# Mutating a helical minibinder against a ribonuclease H-like domain

This site asks a binder to cover a broad hydrophobic surface while accommodating the acidic side chains in and around it. Burying nonpolar surface is generally favorable, but stripping water from a charge without offering it a partner is costly. The target is a ribonuclease H-like domain-containing protein from Peptostreptococcaceae, and the binder is an 87-residue minibinder. All structures and binding changes here are computed predictions, not laboratory measurements.

Target sequence: MEVITKTLDELIDIPPNHFVFDIETTGLNSNYCKVILIGILFNQDNKTVIKQFFADTEDDEKELLLSFINTIKNYQNHITFNGLTFDIPFLNTRLKKHNIDFYLSKNDDIDILKLIRPFKEKLSLSDCKLKTQKND

Starting binder: NPRIDKIVIETLALLILAAVFYSFWRERRRRRRRGDDDDDDDEEELEEELEELWDEFFEEFRERLEDSDDEEAIEELLELAREYKRR

Backbone model:
Amino acid sequence: MEVITKTLDELIDIPPNHFVFDIETTGLNSNYCKVILIGILFNQDNKTVIKQFFADTEDDEKELLLSFINTIKNYQNHITFNGLTFDIPFLNTRLKKHNIDFYLSKNDDIDILKLIRPFKEKLSLSDCKLKTQKND
Amino acid sequence: NPRIDKIVIETLALLILAAVFYSFWRERRRRRRRGDDDDDDDEEELEEELEELWDEFFEEFRERLEDSDDEEAIEELLELAREYKRR
């Protein structure tokens, strides 16, 4: 397993108890596909830090998951892109299969896709209402 | 391994983009909450601005991954974020 760490020259203003994460996998089915990369962004000592845990082989998945959990255990909220649908359920399945006693709660997640999607759905609904009212 | 380097860069860029977007989203909401005028038009304008920001960042992200080395692409995304913050 490899770890890549990058510290940015500036601080991205996210809340102190928050971290961003993203995963890469061998496929979509969490029952027999594996996590091969986890990236984490968080603030430490007034700097934005990025850590990426990368599995050299599929046998490294447990070590990768444990390194992720150890990094995030002091943070409460996670920020993801589509994590409610993919990243969180995938990770929880893999954690259980490795008998790691840790659980990522969807209630602690801020899914960027959900923040954007309600705006687009709101606009589309308003357009339909306006067109229907005019044609009547 | 060129495939692995690409995955590392894509993940790195996505992490930064998500953090920057959430930072902007929170800042715009705080500015609105401090205003005395809680107009529905102001809410819709904020949401449209955030969608435009995401679309611009996503397009830049996609183009940079095809054409640039990783450190240059990341710095350009950070500079775009700085420009939007000044708006």
């Amino acid at each position: 397993m490899e770890v890549i760490t990058k510290t940015l020259d500036e601080l991205i203003d996210i809340p102190p108890n928050h971290f961003v994460f993203d995963i890469e996998t061998t496929g979509l089915n969490s029952n027999y596909c594996k996590v091969i990369l986890i990236g984490i962004l968080f603030n430490q000592d007034n700097k934005t830090v990025i850590k990426q845990f990368f599995a050299d082989t599929e046998d490294d998945e447990k070590e990768l998951l444990l390194s992720f959990i150890n990094t995030i255990k002091n943070y409460q909220n996670h920020i993801t892109f589509n994590g409610l649908t993919f990243d969180i359920p995938f990770l929880n399945t893999r954690l259980k299969k490795h008998n790691i006693d840790f659980y990522l709660s969807k209630n602690d997640d801020i899914d960027i896709l959900k923040l954007i999607r309600p705006f687009k759905e709101k606009l589309s609904l308003s357009d339909c209402k306006l067109k229907t009212q005019k044609n009547d | 391994n060129p495939r692995i380097d690409k995955i590392v860069i894509e993940t790195l860029a996505l992490l930064i983009l998500a953090a920057v977007f959430y930072s902007f989203w929170r800042e715009r909401r705080r500015r609105r909450r401090r205003g005395d005028d809680d107009d529905d038009d102001d809410e819709e304008e904020l949401e449209e601005e955030l969608e435009e920001l995401w679309d611009e960042f996503f397009e830049e992200f996609r183009e940079r991954l095809e054409d640039s080395d990783d450190e240059e692409a990341i710095e350009e995304l950070l500079e775009l974020a700085r420009e939007y913050k000044r708006r």

The binder's first helix lies across the target's strands, with its second and third helices adding contacts. Each step mutates the current lead, initially the starting binder.

## Step 1: A to H at position 19

Binder A19, in the first helix, packs against target I12 and L41. Histidine here is predicted to diminish binding sharply, and is dropped. The complex cannot be modelled with confidence, but a bulky polar ring probably fits poorly where a methyl group sat.

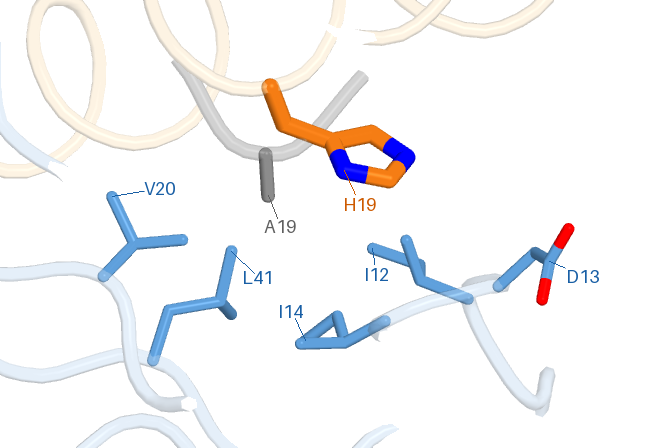
A to H at position 19 near target I12 and L41, with the old side chain gray, the new one orange and target residues blue. Dashes in these pictures mark polar contacts in a single prediction; the discussion ignores those that don't recur across predictions.

## Step 2: I to V at position 74, R to H at position 82

In the binder's third helix, I74 grazes target K6 and R82 forms a salt bridge with target E10. Predicted binding hardly moves, so the current lead stays. V74 meets target L8, and H82 hydrogen-bonds to E10, perhaps standing in for the salt bridge.

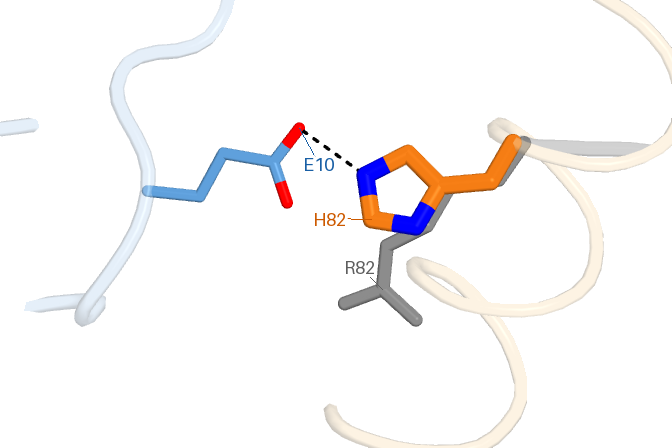
R to H at position 82, beside target E10.

## Step 3: W to Y at position 54

W54, in the binder's second helix, rests on target F81, I112 and I116. The mutant is a comparable predicted binder and is not kept. Tyrosine retains only F81, suggesting that this position's isoleucine contacts are dispensable.

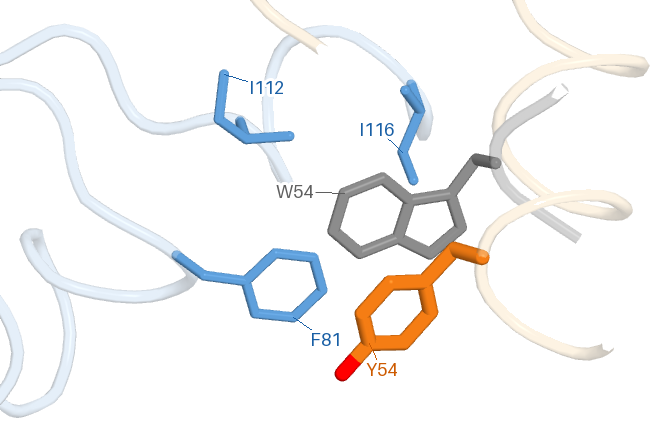
W to Y at position 54, with target F81, I112 and I116.

## Step 4: Y to W at position 22

Binder Y22 lies against target P15, I79, I110 and L115. Tryptophan leaves predicted binding about level and is set aside. It exchanges P15 for I112, apparently an even hydrophobic trade.

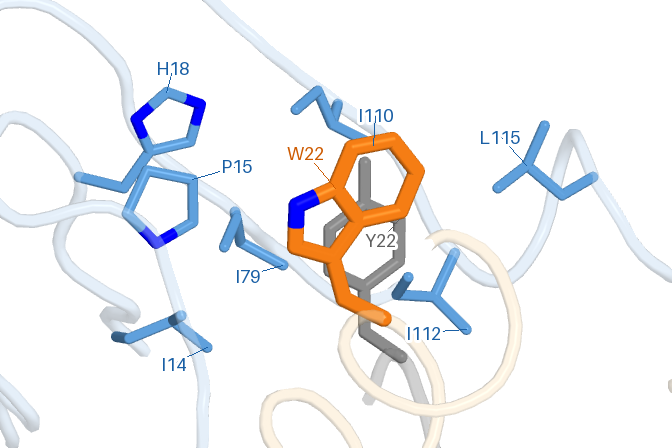
Y to W at position 22, among target P15, I79, I110, I112 and L115.

## Step 5: I to R at position 4, L to M at position 14

In the binder's first helix, I4 touches target F54 and L14 touches target D22. Together the mutations are predicted to boost binding, and this design becomes the current lead. R4 keeps F54 and adds a salt bridge to target E2, while M14 keeps D22 and reaches target F81. Charge pairing and a longer, flexible hydrophobic side chain could each help, but their effects cannot be separated.

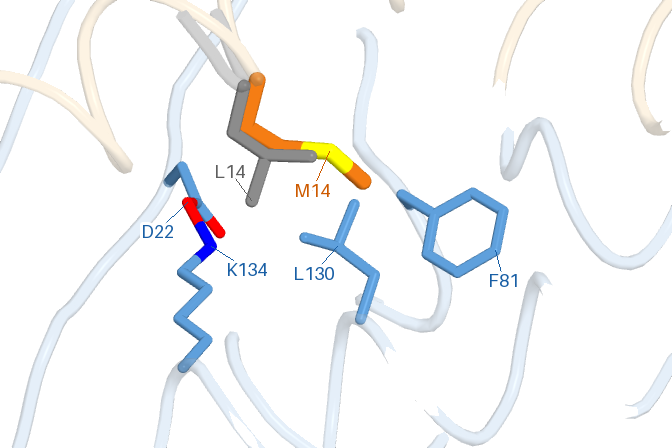
L to M at position 14, near target D22 and F81.

## Step 6: A to D at position 19, F to L at position 58

Binder A19 sits against target I12 and L41, while F58, in the second helix, has no lasting contact. The result is a much poorer predicted binder and is discarded. The binder shifts, D19 only brushes target I12, D13 and I14, and L58 meets target L125. A carboxylate in a nonpolar spot is the likelier cause, consistent with step 1, though two positions changed.

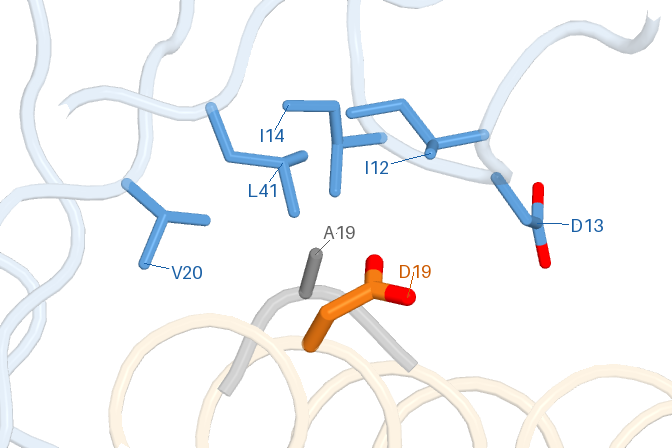
A to D at position 19, near target I12, D13, I14 and L41.

## Step 7: L to F at position 15, D to Y at position 55

Binder L15 nestles among target V20, F21, G39, I40 and L41, whereas D55, in the second helix, makes no consistent contact. Predicted binding falls steeply, and the current lead stands. F15 additionally touches target D22, I50 and Q52, but binder V8 and Y22 lose contacts, and Y55 finds no partner. The rigid ring may overfill its pocket, although this pair does not isolate it.

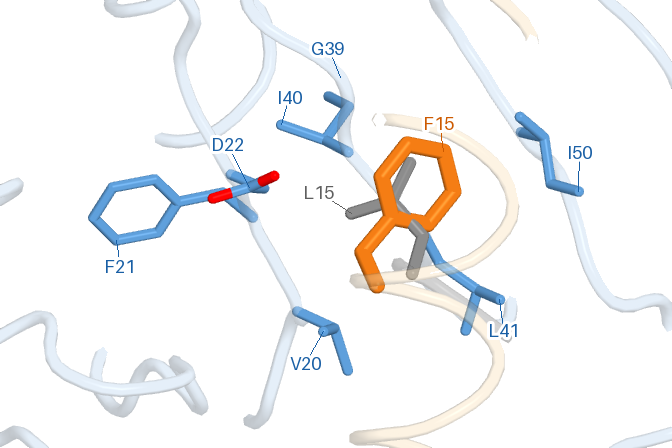
L to F at position 15, among target V20, F21, G39, I40 and L41.

## Step 8: A to S at position 18

Binder A18 lightly touches target V20, I79 and I112. Serine makes little predicted difference and is not adopted. It also grazes target F81, and contact this loose probably leaves room for a hydroxyl.

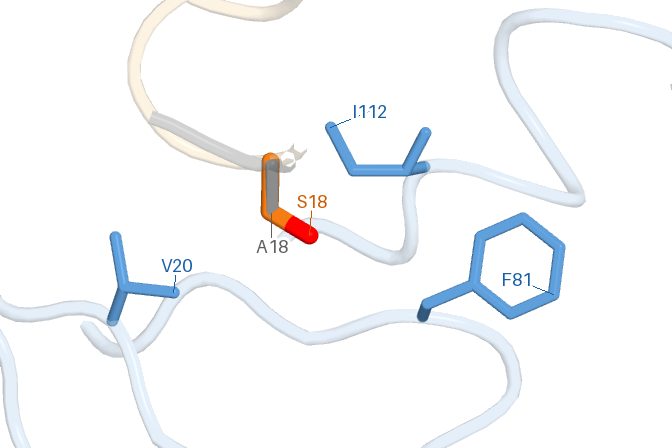
A to S at position 18, near target V20, F81 and I112.

## Step 9: F to M at position 21, E to M at position 51

Binder F21 contacts target I112 and I116, and binder E51 also leans on I116. The pair is about neutral for predicted binding and is left behind. M21 keeps both isoleucines and M51 adds target P118 and F119, but binder Y22 and W54 lose hydrophobic contacts, possibly cancelling any gain.

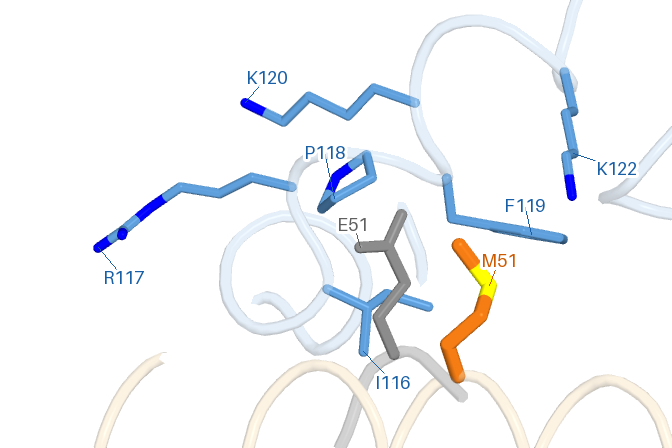
E to M at position 51, near target I116, P118 and F119.

## Step 10: F to Q at position 58, R to M at position 62

Neither F58 nor R62, in the binder's second helix, holds a steady contact. Predicted binding is essentially unchanged, as is the current lead. Both replacements also stay off the target, and this tolerance at 58 adds suspicion to D19 in step 6.

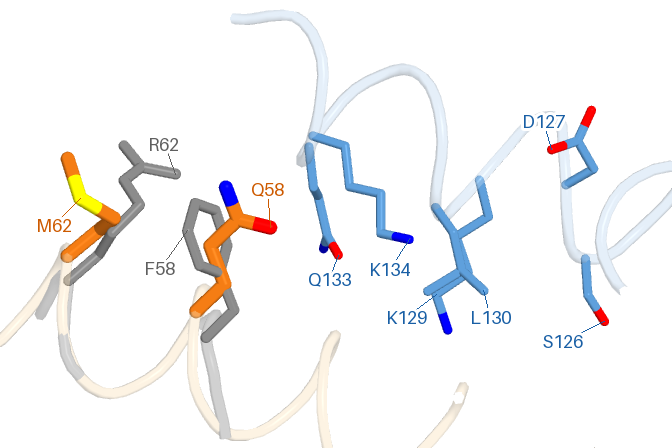
F to Q at position 58 and R to M at position 62, near target K129, L130 and Q133.

## Step 11: D to E at position 55

Binder D55 has no regular target partner. Glutamate gives a similar predicted binder and is not retained. It preserves the charge and still makes no lasting contact.

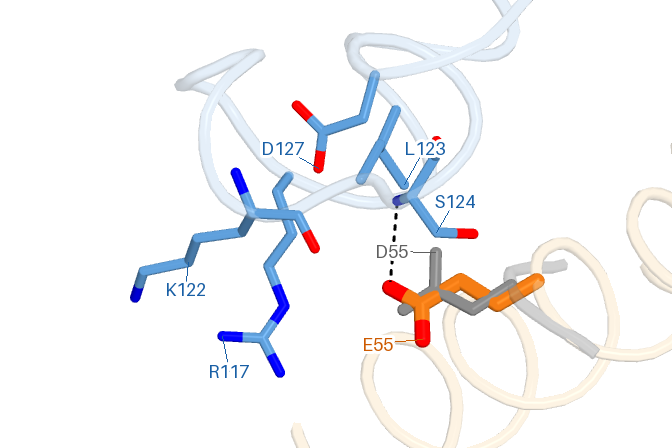
D to E at position 55, near target K122, L123 and S124.

## Step 12: F to Y at position 21, R to K at position 82

Binder F21 rests on target I112 and I116, and R82 pairs with target E10. Predicted binding holds about even, so neither mutation carries forward. Y21 adds target L115 and K82 keeps the salt bridge, so both seem to preserve the original chemistry.

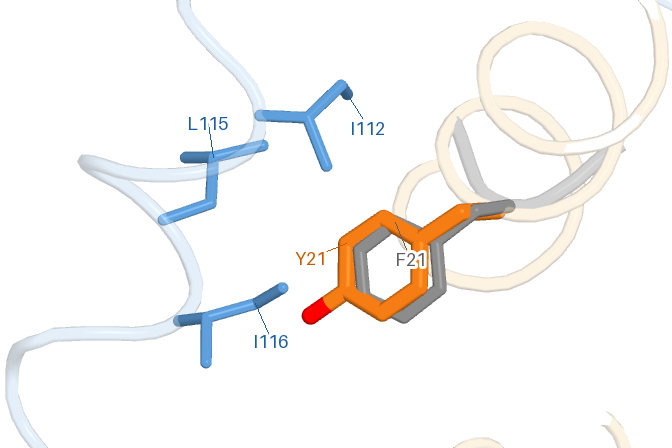
F to Y at position 21, with target I112, L115 and I116.

## Step 13: R to Y at position 3, L to M at position 12

Binder R3 stays clear of the target, while L12 packs against target K6 and I50. No clear change in binding is predicted, and the current lead remains. Y3 stays unengaged and M12 keeps leucine's partners, as one might expect of a similarly sized hydrophobe.

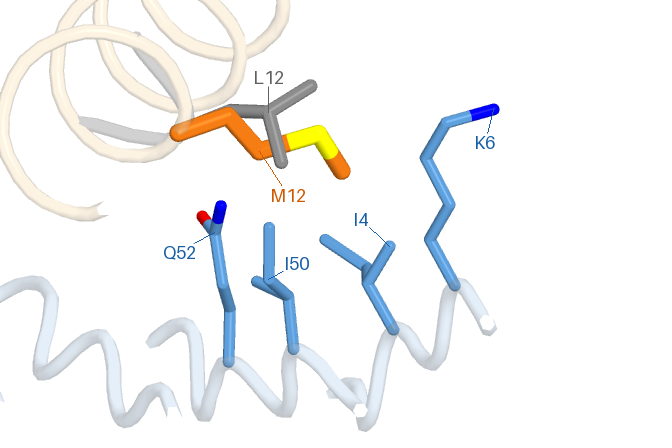
L to M at position 12, near target K6 and I50.

## Step 14: T to N at position 11

Binder T11 touches target L37. Asparagine yields an equivalent predicted binder and is passed over. It hydrogen-bonds to target D22 and Q52 and packs against E24 and L37. Those bonds may merely repay the cost of removing water from the amide.

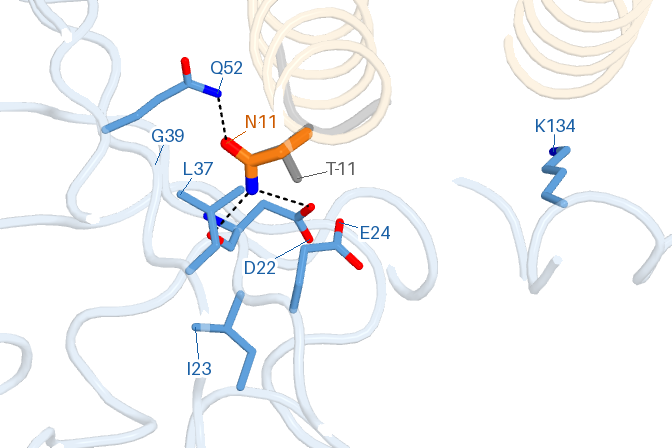
T to N at position 11, among target D22, E24, L37 and Q52.

## Step 15: E to D at position 51

Binder E51 lies against target I116. Shortening it has little effect on predicted binding, and the current lead stays. D51 forms a salt bridge with target K120, perhaps offset by binder F21 losing target I116 and W54 losing target I112.

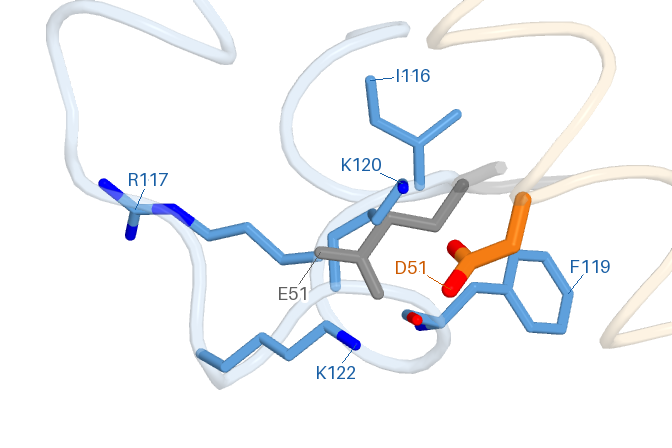
E to D at position 51, near target I116 and K120.

## Step 16: D to H at position 55

Binder D55 lacks a stable target contact. With histidine, predicted binding is much the same, and the mutation is not kept. H55 merely skims target L123. Tolerance of both glutamate and histidine here points toward F15 as the problem in step 7.

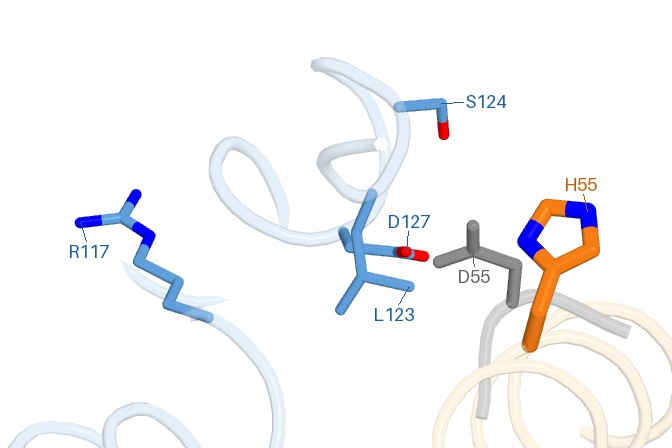
D to H at position 55, near target L123.

## Step 17: L to M at position 50

L50, in the binder's second helix, makes no sustained target contact. Methionine is predicted to boost binding, giving a new current lead. M50 reaches target I116, plausibly because its unbranched chain extends farther. Elsewhere, binder R26 gains a salt bridge with target D13 while F21 leaves target I112 and I116, so the benefit may involve wider repacking.

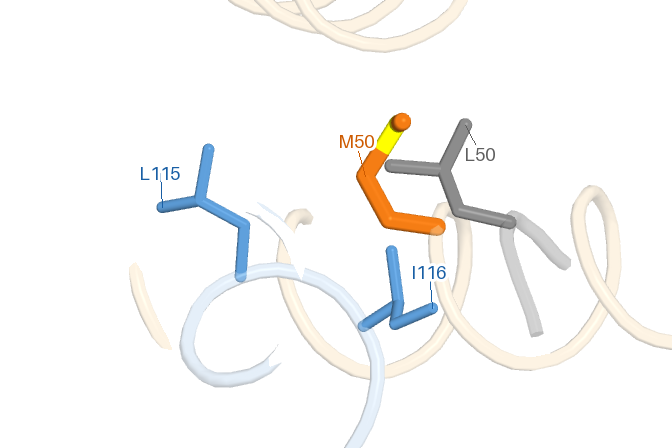
L to M at position 50, near target L115 and I116.

## What this target wants

The best design carries R4, M14 and M50. It is a far better predicted binder than the start, with a confidently modelled interface.

Final binder: NPRRDKIVIETLAMLILAAVFYSFWRERRRRRRRGDDDDDDDEEELEEEMEELWDEFFEEFRERLEDSDDEEAIEELLELAREYKRR

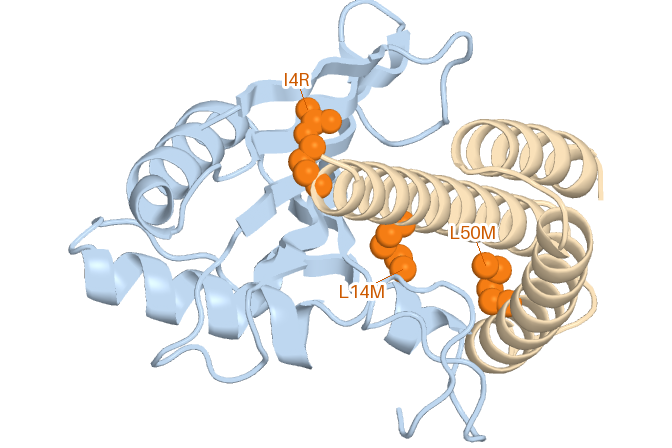
The final complex, with the target pale blue, the binder pale orange and mutated side chains as orange spheres.

The predictions favor a hydrophobic first-helix face, with leucine at binder position 15 against the target's strands and alanine at 19 against target I12 and L41. Position 12 accepts leucine or methionine, and positions 22 and 54 accept either tyrosine or tryptophan.

Around this core, the predictions favor arginine at 4 beside target E2 together with methionine at 14 reaching target F81, plus methionine at 50 on target I116. Binder R26 and R82 pair with target D13 and E10, though designs with lysine or histidine at 82 fare similarly.

The predictions disfavor bulky or charged residues at 19 and, probably, an aromatic ring at 15. Extra hydrogen bonds at 11 and a salt bridge at 51 bring no predicted gain, a reminder that added contacts alone do not make a better design.